Engineer: The target is a carboxymuconolactone decarboxylase family protein from the Terrabacteria group: MSRLSGRGAGNRSVAWSYGDLYVRPELARRDRELMCLGVLTALGDTGAQLEVHVNGALNAGLTPSEIVEALLQAVVYCGVPRAVNATLVAKKVFAERNLLPVRPTPAG

The starting antibody Fv, with its heavy chain (HC) and light chain (LC) each numbered sequentially, is: VH: QVQLVQSGAEVKKPGASVKVSCKASGYTFTWYSMHWVRQAPGQGLEWMGRIEPGDGNTKYAPRLQDRVTMTRDTSTSTVYMELSSLRSEDTAVYYCARLGIYKPDYWGQGTTVTVSS VL: DVVMTQSPLSLPVTLGQPASISCKSSQSLEDDDGDNYLNWFQQRPGQSPRRLIYEASKRASGVPDRFSGSGSGTDFTLKISRVEAEDVGVYYCMQSFGETSTFGQGTRLEIK

The two are predicted to dock like this:
């Protein structure tokens, strides 16, 4: 049974995929999540996967503003409509975690 | 089915600390904030703080910031609220709550903490 | 550090009549997109609170349409078009705009 149909063991399948890649030291977990967000935004029609990876990015220590910036960066190659759709998914995730409105990252 | 089950009632003396637990089930624990809200007898609701179970980040009400600590254990899907230097004014029912916007709210059953000399 | 002020604090209402509760915040709760981070909760006697309204004017799932919210910025209103016996309880506004949240003092609704 594939989680991709919205049924079955999809979370376990995703955990298996991430377990294999995310233990590799060559790229940090937060950077892997940024790449996933870019790819999923460009593919389009990936709202369920975007929800997973926006949560993953937050849990890896990315801020809401960094996530929004990554989605804006994707406009360069995937266009405004796909970036807007991804941002709407991110906004819903932020709402459930009490992270709205998005605030600028403090200067470091 | 989402459930939030809190630890049992506590009776404490002034100056002591109390630690209340809230075990979550039925949802992805690390995707939602967990809030703590208390209500003294005959009084209104007071928001105490929230924790993000995914990274452990916390925000506390400024009035309680020096005395409250919230932690979580992702392996047991449990959040904890510890309140130190207890006073009689801290006598209240303490609730954990998953307060969503697009998803339903869920409240724990409440934990009565009584602070008496 | 956002202060939420409700009025009235006590609201006796005749069954079937409308009720209106005001909530004012010390800071604007409106973001750049025009969304207002103001919530209304109902606490019936002996029960845990229940969300009625989110984003100032949107009803939570399962909330009867006799409940409506309005307002923006710093001034918000909850209205009950026709009060029923089950509406007895305490009503709270809550801001969720800041990094912290704040409840109002509560408004006790009673049938007279």
């Amino acid at each position: 049974m594939s989680r991709l149909s919205g049924r079955g063991a999809g979370n376990r399948s995703v955990a298996w995929s991430y377990g294999d890649l995310y233990v590799r030291p060559e790229l940090a977990r937060r950077d892997r999540e940024l790449m996933c967000l870019g790819v999923l935004t460009a593919l389009g029609d990936t709202g369920a996967q975007l929800e997973v990876h926006v949560n993953g990015a937050l849990n890896a220590g990315l801020t809401p503003s960094e996530i929004v910036e990554a989605l804006l960066q994707a406009v360069v190659y995937c266009g405004v409509p796909r970036a807007v759709n991804a941002t709407l998914v991110a906004k819903k995730v932020f709402a459930e975690r009490n992270l709205l409105p998005v605030r600028p990252t403090p200067a470091g | 089915q989402v459930q939030l089950v809190q630890s049992g009632a506590e009776v404490k003396k002034p100056g002591a600390s109390v630690k209340v637990s809230c075990k979550a089930s039925g949802y992805t624990f690390t995707w939602y904030s967990m809030h703590w809200v208390r209500q003294a007898p005959g009084q209104g609701l007071e928001w105490m703080g929230r924790i993000e179970p995914g990274d452990g980040n916390t925000k506390y009400a400024p009035r309680l910031q020096d005395r409250v600590t919230m932690t979580r254990d992702t392996s047991t899907s449990t959040v904890y609220m510890e309140l130190s230097s207890l006073r009689s004014e801290d006598t209240a029912v303490y609730y954990c709550a998953r307060l969503g916007i697009y998803k339903p709210d869920y409240w724990g059953q409440g934990t009565t903490v009584t602070v008496s000399s | 550090d956002v202060v939420m002020t409700q009025s009235p604090l006590s609201l006796p209402v005749t069954l079937g009549q409308p009720a209106s509760i005001s909530c004012k915040s010390s800071q604007s709760l409106e973001d750049d997109d025009g969304d207002n981070y103001l919530n209304w909760f109902q606490q019936r006697p002996g029960q845990s609170p229940r969300r009625l309204i989110y984003e100032a004017s949107k009803r939570a799932s399962g909330v009867p349409d006799r409940f409506s919210g309005s307002g923006s910025g710093t001034d918000f209103t909850l209205k009950i078009s026709r009060v029923e016996a089950e509406d007895v309880g305490v009503y709270y506004c809550m801001q969720s705009f800041g990094e912290t949240s704040t409840f109002g003092q509560g408004t006790r609704l009673e049938i007279k």

Analyst: Every structure and binding change here is a computational prediction, unconfirmed by measurement.

Engineer: What does the first round, HC G100T in CDR-H3, do?

Analyst: Computed binding goes down. Threonine rests against target E96, which glycine only grazes, but HC K103 loses its backbone hydrogen bond and packing there, and LC Y37 leaves target P101. The loop may need glycine's compactness or flexibility.

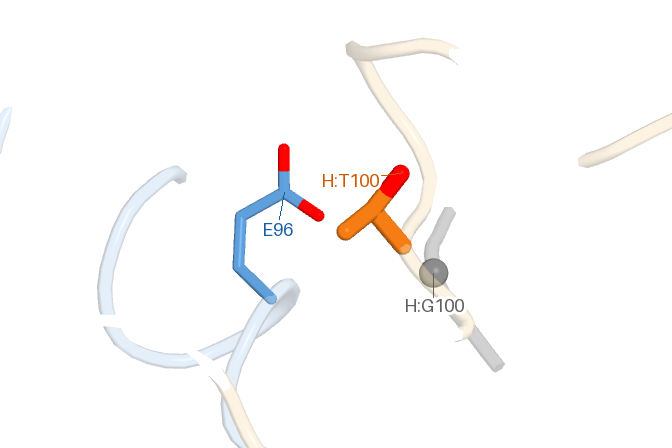
HC G100T beside target E96, with the old side chain gray, the new one orange and target residues blue. The close-ups each come from a single predicted structure, whose polar contacts are dashed; a bond that most other predictions lack is treated as absent in the text.

Engineer: And HC S33A, in CDR-H1?

Analyst: It is predicted to bind better and becomes the best design so far. Serine's hydrogen bond to the target R97 backbone gives way to a backbone-to-backbone bond with E96. HC R50 adds a bond to target N98 and HC E52 meets target L99, suggesting that the neighbors settle more favorably.

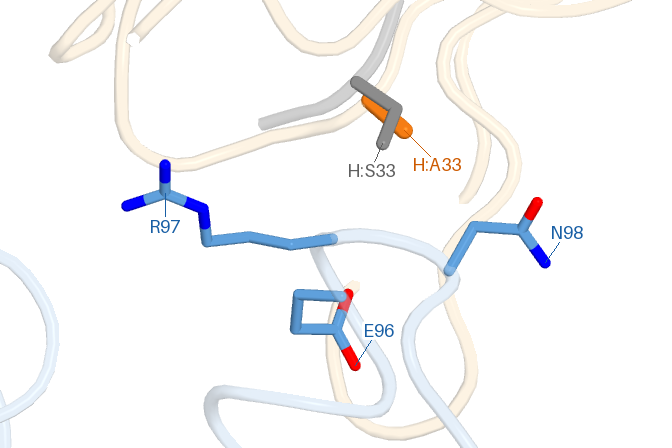
HC S33A with target E96, R97 and N98.

Engineer: What about LC D32S, in CDR-L1?

Analyst: Computed binding is about level, so aspartate stays. Neither side chain makes lasting contact with the target.

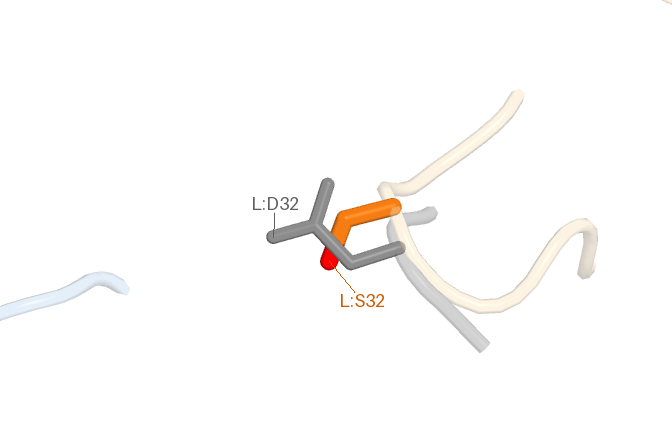
LC D32S, with no target residue near enough to draw.

Engineer: How does HC T30I fare in CDR-H1?

Analyst: It is inferior by the score. Threonine hydrogen-bonds to target N59 and, through its backbone, to R97. Isoleucine lacks the hydroxyl and only brushes both, which probably explains the loss.

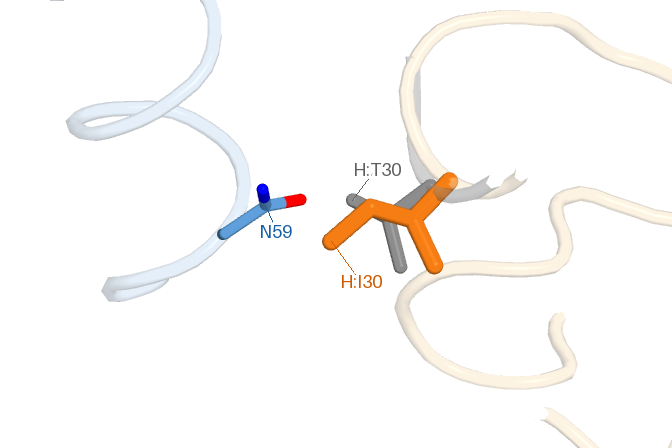
HC T30I beside target N59.

Engineer: What if HC E52D shortens an acid in CDR-H2?

Analyst: That is a predicted gain, and it carries forward. The salt bridge to target R97 survives, while packing against target L99 and a salt bridge from HC K103 to target E51 disappear. The contacts don't explain the gain, though a shorter acid may be easier to hold in place.

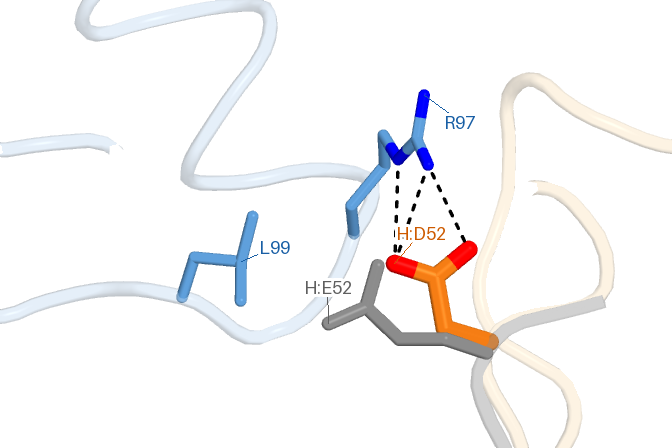
HC E52D with target R97 and L99.

Engineer: Suppose HC A33S restores serine, alongside LC E30Q in CDR-L1?

Analyst: The pair roughly ties by the score and is not kept. HC S33, H35 and the HC L99 backbone gain hydrogen bonds to target N98 as HC R50 loses its own, possibly an even trade. LC position 30 has no stable contact either way.

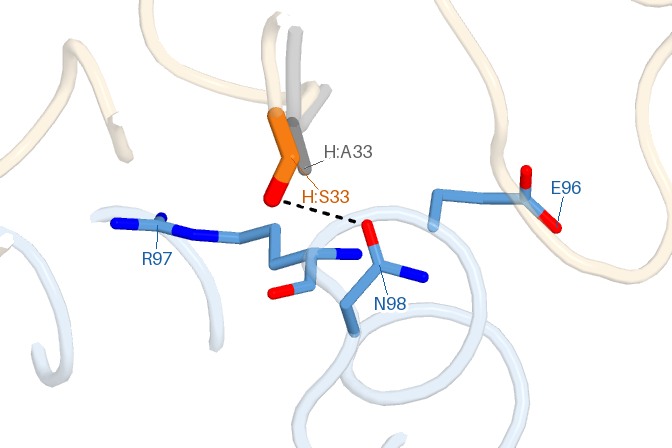
HC A33S with target E96, R97 and N98.

Engineer: And HC A33S with HC D55N, in CDR-H2?

Analyst: Computed binding goes up, and both join the best design so far. Where aspartate hardly reaches the target, asparagine bonds to its L58 backbone and lies against N59, plausibly because an amide can donate a hydrogen bond. Serine adds bonds to target N98 and the E96 backbone, and this time HC R50 keeps its bond to the N98 backbone. The credit belongs to the pair.

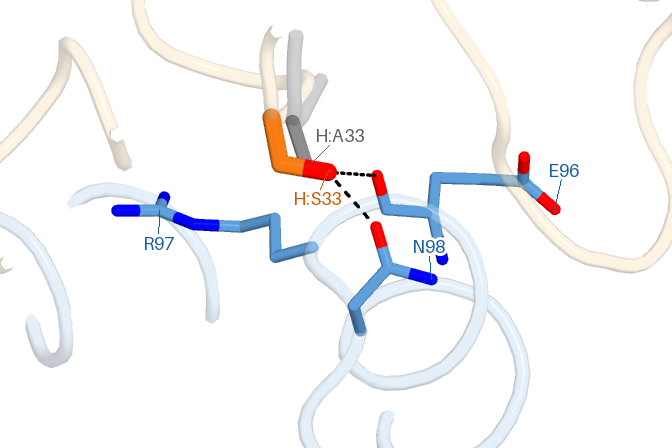
HC A33S, paired here with HC D55N, beside target E96, R97 and N98.

Engineer: What comes of LC D31S, in CDR-L1?

Analyst: Predicted binding hardly moves, so it is set aside. Both residues sit against target P101, a contact that apparently needs no charge.

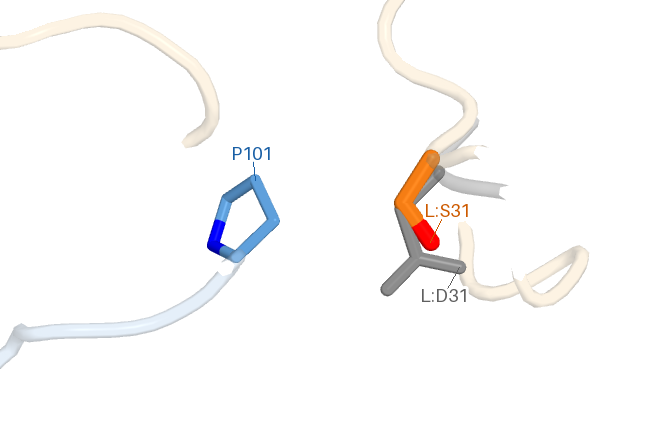
LC D31S beside target P101.

Engineer: How about HC D52Y together with LC F97L, in CDR-L3?

Analyst: That is a large predicted loss. Beforehand, the aspartate pairs with target R97, while the phenylalanine lies against P101 and bonds to R103 through its backbone. The variant cannot be placed reliably, so its contacts are unknown and neither substitution can be singled out.

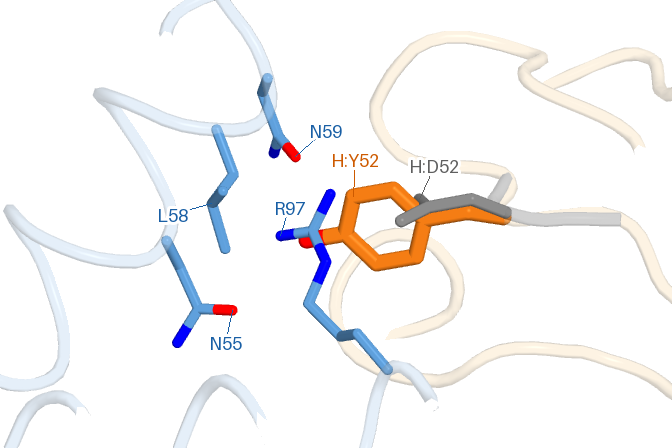
HC D52Y laid onto the earlier design's pose, with target N55, L58, N59 and R97.

Engineer: What do HC Y32Q in CDR-H1 and HC Y102W in CDR-H3 do together?

Analyst: They are predicted to diminish binding. Glutamine gives up the ring's packing against target E96, while tryptophan keeps K92 but shifts from A95 to E96. HC I101 also loses its backbone bond to target A95. Either substitution could be responsible.

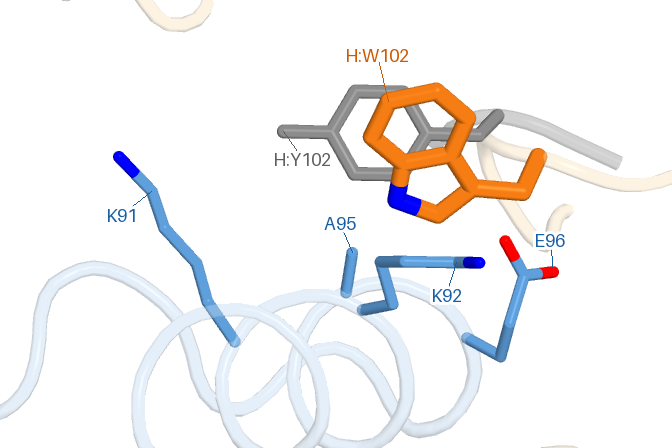
HC Y102W with target K91, K92, A95 and E96.

Engineer: And LC F97Y?

Analyst: It is comparable by the score, and phenylalanine stays. Either ring meets target P101 and the backbone bond to R103 persists, so the hydroxyl seems to add little.

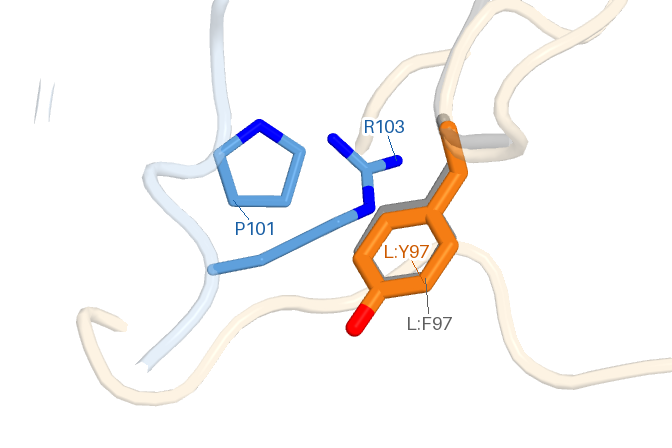
LC F97Y with target P101 and R103.

Engineer: What happens with HC D52S?

Analyst: Computed binding goes down sharply. The salt bridge to target R97 becomes a hydrogen bond, and HC S33 loses its bonds to target E96 and its packing against R97. Since both acids form the bridge, negative charge appears important here.

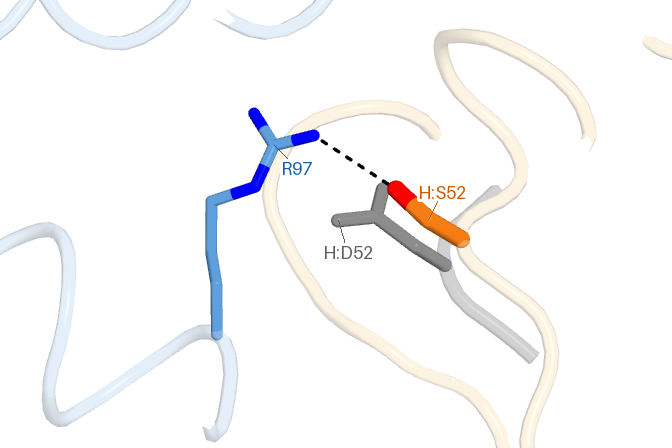
HC D52S beside target R97.

Engineer: What about LC E30Q alone?

Analyst: No real change is predicted, and it is not adopted. Neither the acid nor the amide holds a target contact.

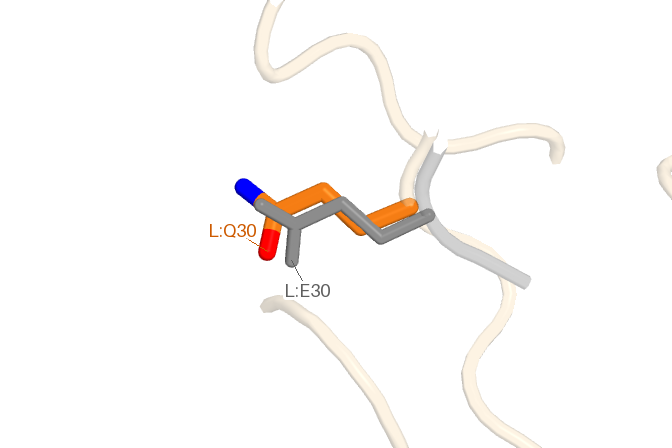
LC E30Q, with no target residue close enough to show.

Engineer: How does HC Y102D fare with LC Y37V, in CDR-L1?

Analyst: The pair is far inferior by the score. Aspartate loses tyrosine's packing against target K92 and A95 and puts a negative charge near E96. The smaller valine loses contact with target L100 and P101. Repulsion and lost packing may both contribute.

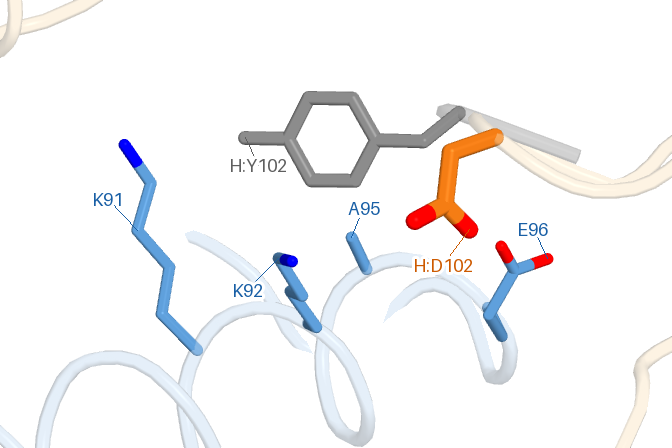
HC Y102D with target K91, K92, A95 and E96.

Engineer: And HC T30W with HC R50Y, in CDR-H2?

Analyst: This variant is predicted to bind much worse. Tryptophan forfeits threonine's bonds to target N59 and R97. Tyrosine preserves arginine's contacts with target N98, yet HC S33, H35 and L99 stop bonding to that residue. The bulky rings may disturb the polar network, though their effects can't be separated.

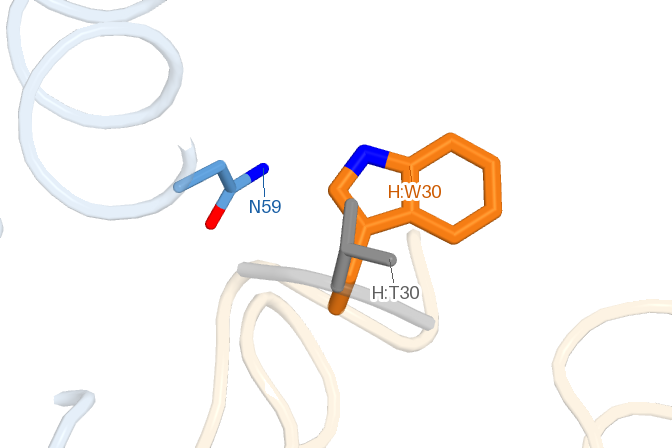
HC T30W beside target N59.

Engineer: What follows from HC W31A in CDR-H1 plus HC N55Q?

Analyst: A predicted loss. Alanine cannot cover target E51, V52 and N55 as tryptophan does. Glutamine keeps the bond to the target L58 backbone but leans on L58 instead of N59. Losing the ring is a plausible cause, but neither substitution is tested alone.

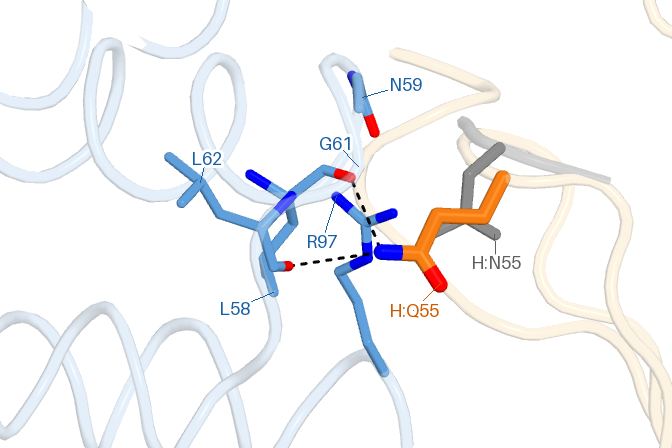
HC N55Q with target L58, N59, G61, L62 and R97.

Engineer: What does HC G54A do in CDR-H2?

Analyst: It is predicted to diminish binding greatly. Both residues merely skim target N59 and R97, but hydrogen bonds vanish between HC T30 and target R97, HC S33 and the target E96 backbone, and HC R50 and the target N98 backbone. Glycine may permit a loop shape that alanine strains.

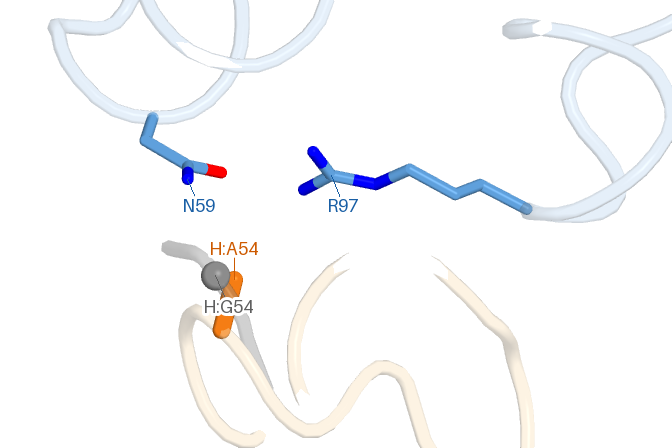
HC G54A with target N59 and R97.

Engineer: Which design is best overall?

Analyst: The one from round seven, which is predicted to bind far better than the start, with a confidently modelled interface. It carries HC E52D and D55N, with HC position 33 back at serine: VH: QVQLVQSGAEVKKPGASVKVSCKASGYTFTWYSMHWVRQAPGQGLEWMGRIDPGNGNTKYAPRLQDRVTMTRDTSTSTVYMELSSLRSEDTAVYYCARLGIYKPDYWGQGTTVTVSS VL: DVVMTQSPLSLPVTLGQPASISCKSSQSLEDDDGDNYLNWFQQRPGQSPRRLIYEASKRASGVPDRFSGSGSGTDFTLKISRVEAEDVGVYYCMQSFGETSTFGQGTRLEIK

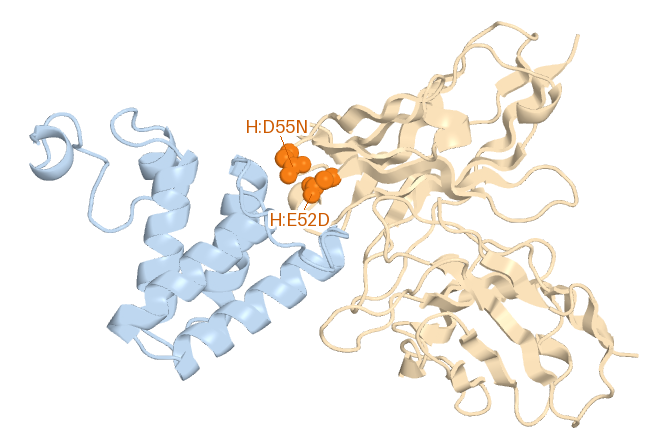
The whole final complex, with the target pale blue, the binder pale orange and side chains that differ from the start as orange spheres.

Engineer: So what does this target want from a binder?

Analyst: The predictions favor a polar network around target E96, R97 and N98. It includes an acid at HC 52, preferably aspartate, facing R97, and hydrogen bonds from HC S33, H35, R50 and the CDR-H3 backbone. Alanine also suits HC 33, with the preference apparently depending on its neighbors. Near target L58 and N59, the favored residues are threonine at HC 30 and asparagine at HC 55.

Around that network, the models favor aromatic packing: HC W31 against the target's E51 to N55 stretch, HC Y32 and Y102 along its K92 to E96 stretch, and LC Y37 and either phenylalanine or tyrosine at LC 97 against its P101. The evidence for needing those rings comes from paired substitutions. LC D35 forms a salt bridge with target K91, though its importance is untested.

The predictions argue against removing the HC 52 charge, replacing HC G54 or G100, or putting a hydrophobic side chain at HC 30, and more tentatively against an acid beside target E96. The substitutions tried at LC 30 to 32 make little predicted difference.